User: An exposed methionine on a helix lies at the center of this site on S-adenosylmethionine decarboxylase proenzyme from Weeksellaceae. How does this nanobody meet it?

Target: MNPLSSKGLHILLTLETESEDLLLDSKGFLMFTEEILKTREVEIVGVTNHIFENNSFTSAVILKESHLCIHTWPEFKQLTFDVFLCNYTQDNTEKVEQIADEVVQYFKANTIQKHKIYR

Starting nanobody: QLQLVESGGGLVQAGGSLRLSCTASGFTTYMGWFRQGPGKEREFVASIFRSPGITNYADSVKGRFTISRDNAKNTLYLQMNSLKSEDTAVYYCAARDPDVDPDTGKLEISYYWGKGTRVTVSS

Predicted complex (target, then binder):
Amino acid sequence: MNPLSSKGLHILLTLETESEDLLLDSKGFLMFTEEILKTREVEIVGVTNHIFENNSFTSAVILKESHLCIHTWPEFKQLTFDVFLCNYTQDNTEKVEQIADEVVQYFKANTIQKHKIYR
Amino acid sequence: QLQLVESGGGLVQAGGSLRLSCTASGFTTYMGWFRQGPGKEREFVASIFRSPGITNYADSVKGRFTISRDNAKNTLYLQMNSLKSEDTAVYYCAARDPDVDPDTGKLEISYYWGKGTRVTVSS
């Protein structure tokens, strides 16, 4: 095994949505995230979640060799999201792309900004 | 405690249709149907998030079963069409509720099950 053989993909999104109830539903997002990660054999090892006065939330989901994070802005009907999976034992590039696409679909969102970084 | 109560099971001829209902006593974000046939392990049938456009189906029921929910009534539905003898089972309503331990960061999933409703498909 060669842990230095490839860079991992990090996708960062700024999304806009009319589905305002989803921006206030941290448990819904966590359950959705658990499901889409389980389907792709990506293990969650920890979560930190915070709910603000206006019921927006921010979550950091720690993965075995990576992370994903979200922050919702219901007052602007927007959210920011990022997902990173290391390419330690396999090429996870496609999984990162698929996870980002599923989050866009979950929120029924339009993408305002998308950045791809290989690190 | 979240309670789930199923209804709508019964005896139906092959090729027929049946609609199952499940009323939840509180808010849920993830609900689904499982079934257990004679001598078999419980298996996944379908699931749905609060958004009706986000559903999943077991391959054996795709195109024949439709899961839906009415959030105002806290009610989950399963429309079963083109029923086959293989669909004979006790059907269970299920819900999952994630929680995060604030001290450890551990994600815990609470699982809730109904008592089940029996569906028998005769030829």

Model: All structures and binding effects here are computed, not measured. Numbering runs sequentially along each chain, without an antibody scheme. The methionine is target M31, surrounded by binder Y30, F49, R96, P98 and I109. Nearby, binder G105 forms a backbone hydrogen bond with V47 on a target strand. Each mutant is made from the best design so far, called the parent.

User: Binder F49 rests against target M31 and F32, R50 grazes target D21 and D25, and D97 forms a salt bridge with target K27. Do F49→Y, R50→S and D97→G together reduce affinity?

Model: Yes, predicted affinity falls sharply, and the parent stays. No reliable pose emerges. A hydroxyl added to a nonpolar contact or the loss of two charges could be responsible, but their effects cannot be separated.

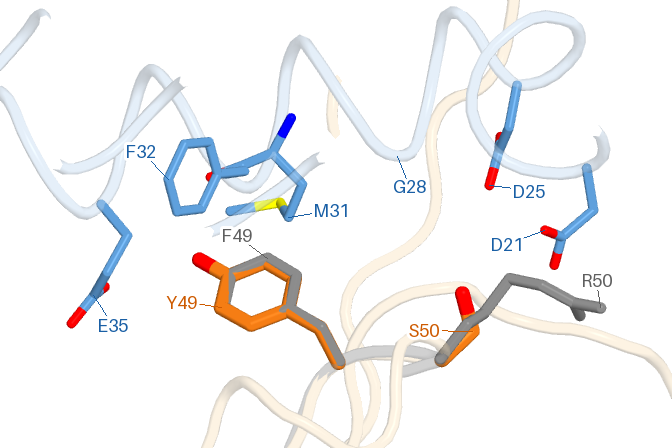
F49→Y and R50→S laid onto the parent's pose near target D25, M31 and F32, with old side chains gray, new ones orange and target residues blue. Each close-up shows one of several predicted models, with close polar atoms joined by dashes; the text follows the consensus of the predictions, so the two can differ.

User: Binder L107 lies against target E34, I44 and V47. Tell me whether L107→F leaves binding better or worse.

Model: Worse, by prediction, so leucine stays. The mutant cannot be placed with confidence. A rigid ring may fit poorly between the target's helix and strand.

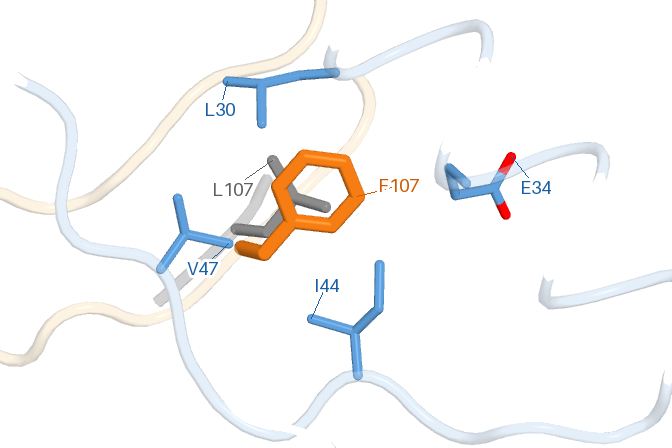
L107→F beside target L30, E34, I44 and V47.

User: Binder T29, V100 and I109 touch target G28, V47 and M31, respectively. T29→V, V100→W and I109→L together would impair recognition. True?

Model: True, predicted recognition suffers badly, and the parent stands. The bound arrangement is uncertain. Tryptophan adds the most bulk, making it a suspect, but no mutation is tested alone.

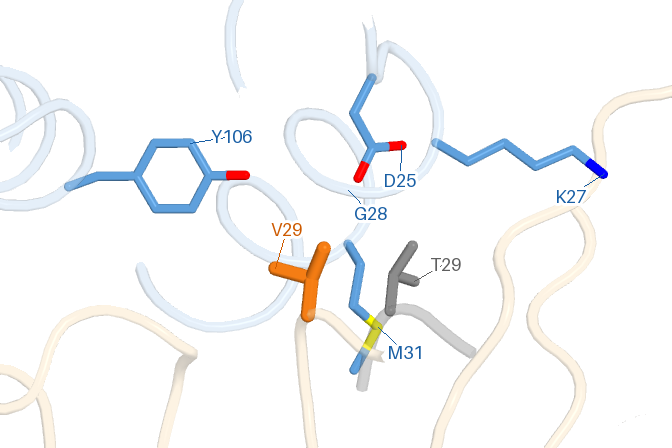
T29→V near target K27, G28 and M31.

User: Binder S51 hydrogen-bonds to target K108. What does S51→G do to affinity?

Model: It raises predicted affinity, and this mutant becomes the parent. Glycine gives up that bond and only brushes target L22. Elsewhere, binder T29, F49 and I54 gain contacts with target K27, E35 and F32, respectively, while binder D97 loses its salt bridge. Removing the side chain may let the loop settle better against the target.

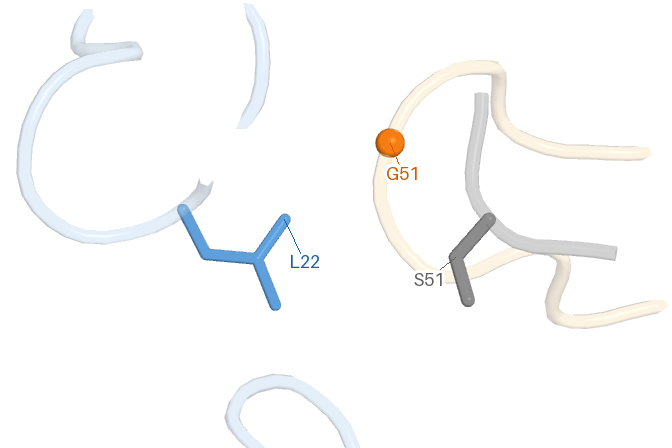
S51→G near target L22, with the old binder laid onto the new pose.

User: Binder T29 now leans on target K27. Does T29→S reduce affinity?

Model: No, modelled affinity increases, so serine is carried forward. It contacts target M31 instead, and a salt bridge between binder R50 and target D25 is lost. Shedding a methyl group may let this residue shift toward the methionine, though the contacts do not clearly explain the gain.

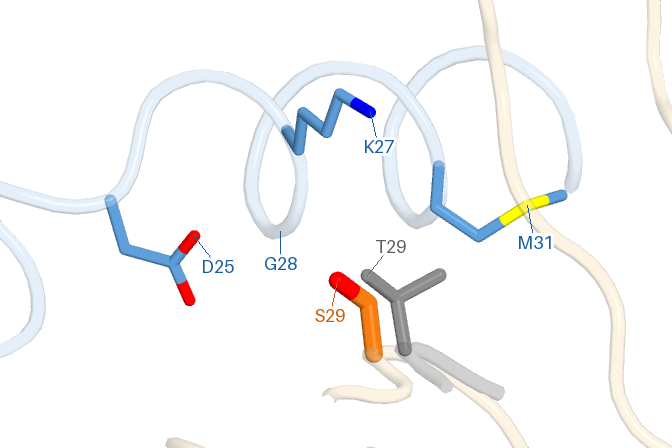
T29→S among target D25, K27, G28 and M31.

User: Binder I109 sits against target M31 and E34. Is binding better or worse with I109→V?

Model: Predicted binding is worse, so isoleucine stays. Valine keeps target M31 but no longer reaches E34. Binder R96 also loses its proximity to the like-charged target K38, but any relief apparently fails to offset the lost packing.

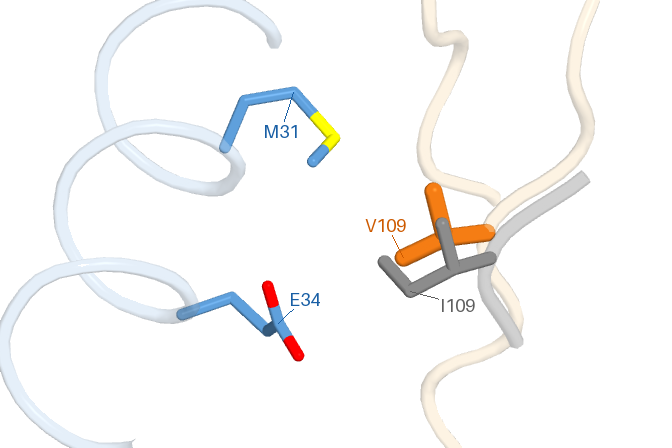
I109→V beside target M31 and E34.

User: Binder G51 just skims target L22. G51→N would impair recognition. True?

Model: True, computed recognition is greatly impaired, and glycine stays. Yet asparagine hydrogen-bonds to target D21 and presses against L22, while binder L107 gains contact with target V47. These contacts do not explain the loss. Perhaps the loop needs glycine's backbone freedom, or stripping water from the amide costs more than the bond repays.

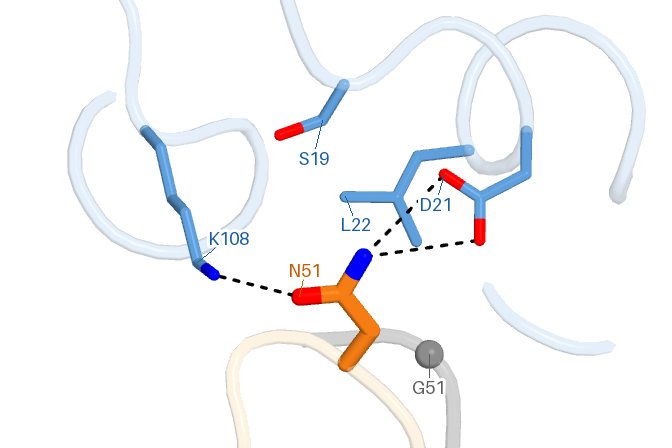
G51→N near target S19, D21, L22 and K108.

User: Binder K106 has no consistent contact with the target. What does K106→R do to affinity?

Model: Nothing meaningful; predicted affinity holds steady, and the parent is kept. Arginine finds no lasting partner either, and keeping the same charge probably leaves the interface undisturbed.

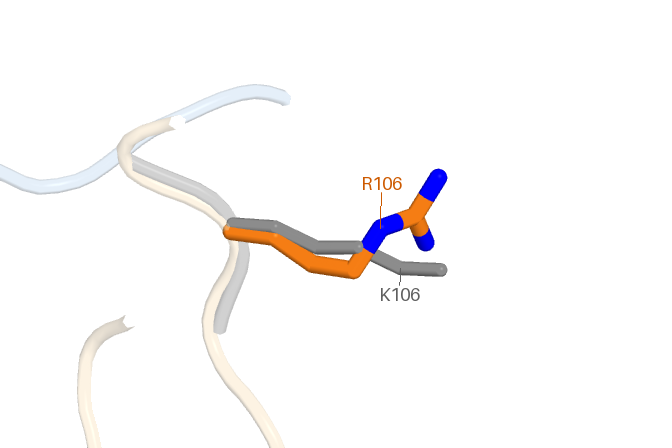
K106→R, with no target residue close enough to be drawn.

User: Binder L107 currently touches target L30 and E34. Tell me whether L107→W leaves binding better or worse.

Model: Far worse in the prediction, so leucine remains. There is no dependable pose. With phenylalanine unfavorable and the larger tryptophan more so, limited room is a reasonable inference.

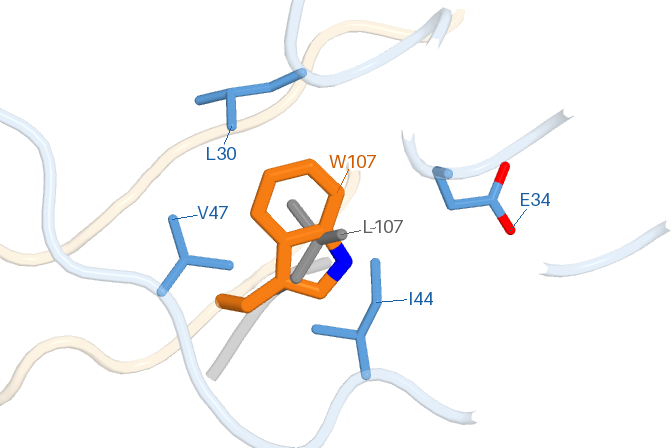
L107→W beside target L30, E34, I44 and V47.

User: Binder F49 contacts target M31, F32 and E35, binder P52 meets target Y106, and binder P98 lies against target K27, L30 and M31. F49→H, P52→H and P98→G together would impair recognition. True?

Model: True, predicted recognition is impaired, and the parent stays. Binder H49 leaves the old partners for target G28 and Y106, hydrogen-bonding to the G28 backbone. Binder H52 keeps target Y106, while G98 only grazes target K27 and M31. Binder Y30 gains target E35, and binder D99 forms a salt bridge with target K27. Thinner packing around the methionine may outweigh these gains, though no single mutation can be blamed.

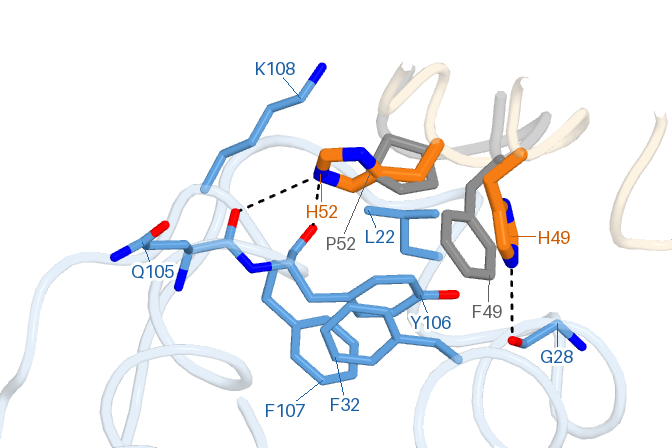
F49→H and P52→H near target L22, G28, F32 and Y106.

User: Binder R96 touches target M31, forms a salt bridge with target E35 and lies close to target K38. What does R96→K do to affinity?

Model: Computed affinity stays about level, so arginine is retained. Lysine reproduces the packing, the salt bridge and the like-charge neighbor. A long side chain with a positive tip seems to be enough here.

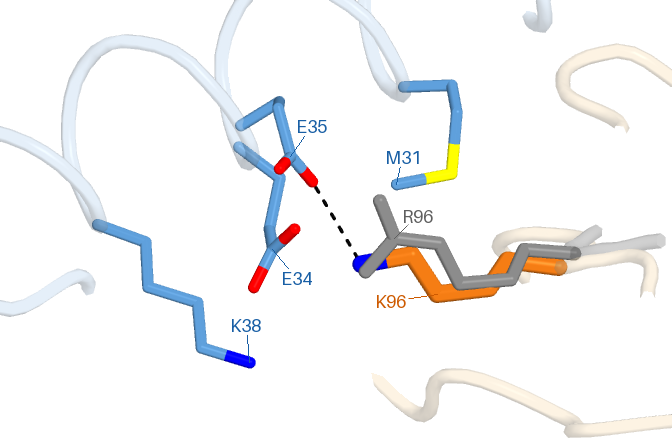
R96→K beside target M31, E34, E35 and K38.

User: Binder F49 lies against target M31, F32 and E35. Does F49→R on its own reduce affinity?

Model: Yes, predicted affinity drops steeply, and phenylalanine stays. No trustworthy pose is found. Although arginine could in principle pair with target E35, its charge probably suits the nonpolar M31 and F32 poorly.

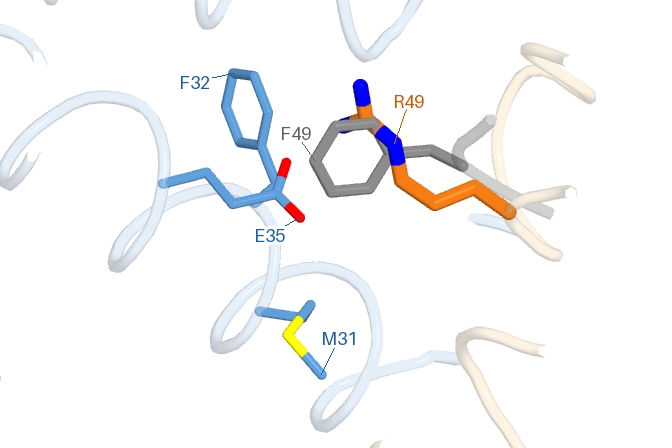
F49→R beside target M31, F32 and E35.

User: Alongside those contacts of binder F49, G51 brushes target L22 and I54 touches target F32 and Y106. Is binding better or worse with F49→W, G51→E and I54→M?

Model: It is predicted to be much worse, leaving the parent unchanged. The mutant's placement is too uncertain to give contacts. The result agrees with earlier losses on replacing binder F49 or G51, but it cannot assign a share to any mutation.

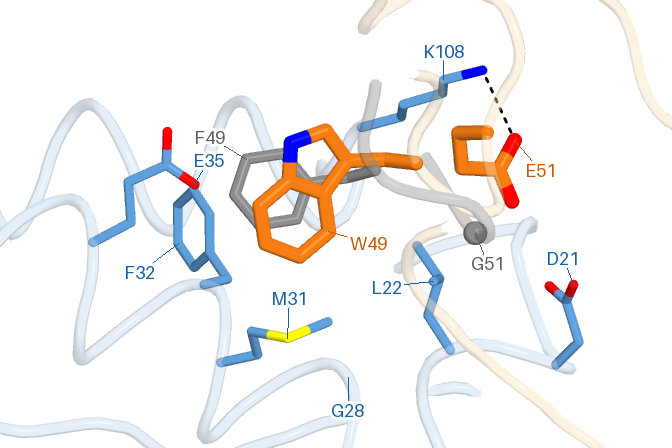
F49→W and G51→E near target D21, L22, M31 and F32.

User: Binder S29 touches target M31, binder P98 meets target K27, L30 and M31, and binder G105 bonds to the backbone of target V47. S29→R, P98→E and G105→K together would impair recognition. True?

Model: True, modelled recognition is severely impaired, and none is kept. With no reliable pose, the cause is open. Two of the new charges replace residues touching the target's methionine, where burying them could be costly.

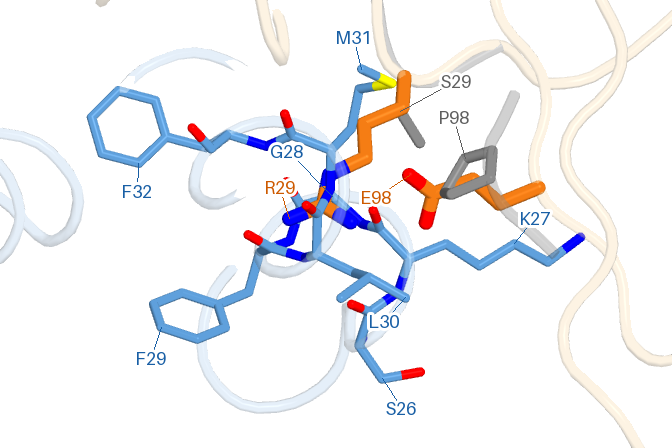
P98→E and S29→R laid onto the parent's pose near target K27, G28, L30 and M31.

User: Binder S29 meets target M31, I54 meets target F32 and Y106, and G105 has its backbone bond to target V47. What do S29→V, I54→L and G105→N do to affinity?

Model: They raise predicted affinity, and this mutant becomes the parent. Binder V29 spans target K27, G28 and M31, L54 keeps target Y106 but loses F32, and binder N105 preserves the backbone bond. Valine's broader packing may help, but the credit belongs to all three together. Valine at binder position 29 also appears in an earlier losing combination, a reason not to judge a mutation by its group's result.

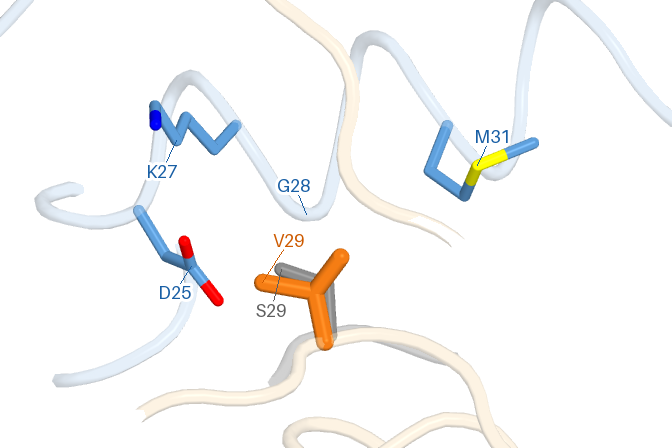
S29→V among target D25, K27, G28 and M31.

User: Which design is best overall?

Model: That latest parent: QLQLVESGGGLVQAGGSLRLSCTASGFTVYMGWFRQGPGKEREFVASIFRGPGLTNYADSVKGRFTISRDNAKNTLYLQMNSLKSEDTAVYYCAARDPDVDPDTNKLEISYYWGKGTRVTVSS

It differs from the start by T29→V, S51→G, I54→L and G105→N and is predicted to bind far better, with moderate confidence in the interface. In its model, binder R50 and D97 again form salt bridges with target D25 and K27, and binder K106 hydrogen-bonds to the backbone of target V45.

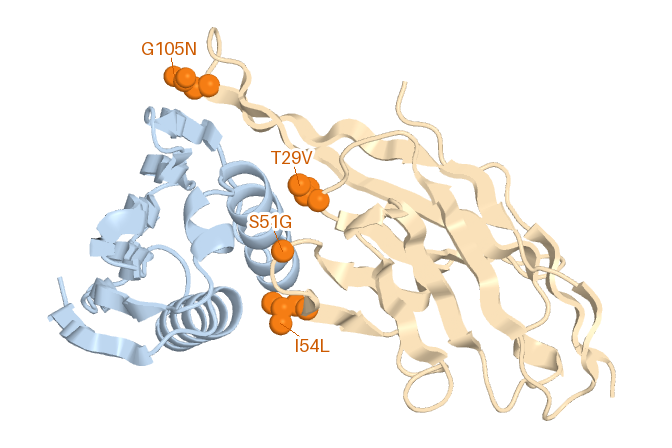
The whole final complex, with the target pale blue, the binder pale orange and side chains that differ from the start as orange spheres.

User: What does this target want from a binder?

Model: The predictions favor close, largely nonpolar packing around target M31, supplied by binder V29, Y30, F49, P98 and I109. Single mutations support phenylalanine over arginine at 49 and isoleucine's reach at 109. They also favor glycine at binder position 51 and leucine at 107, while either arginine or lysine at 96 can pair with target E35. Binder position 105 holds target V47 through its backbone, as glycine or asparagine, and an aliphatic side chain at 54 meets target Y106.

The predictions argue against aromatic bulk at binder position 107, shortening 109, and crowding new charges around the target's methionine. An extra hydrogen bond is no guarantee of improvement: at binder position 51, glycine fares better than both side chains that make one.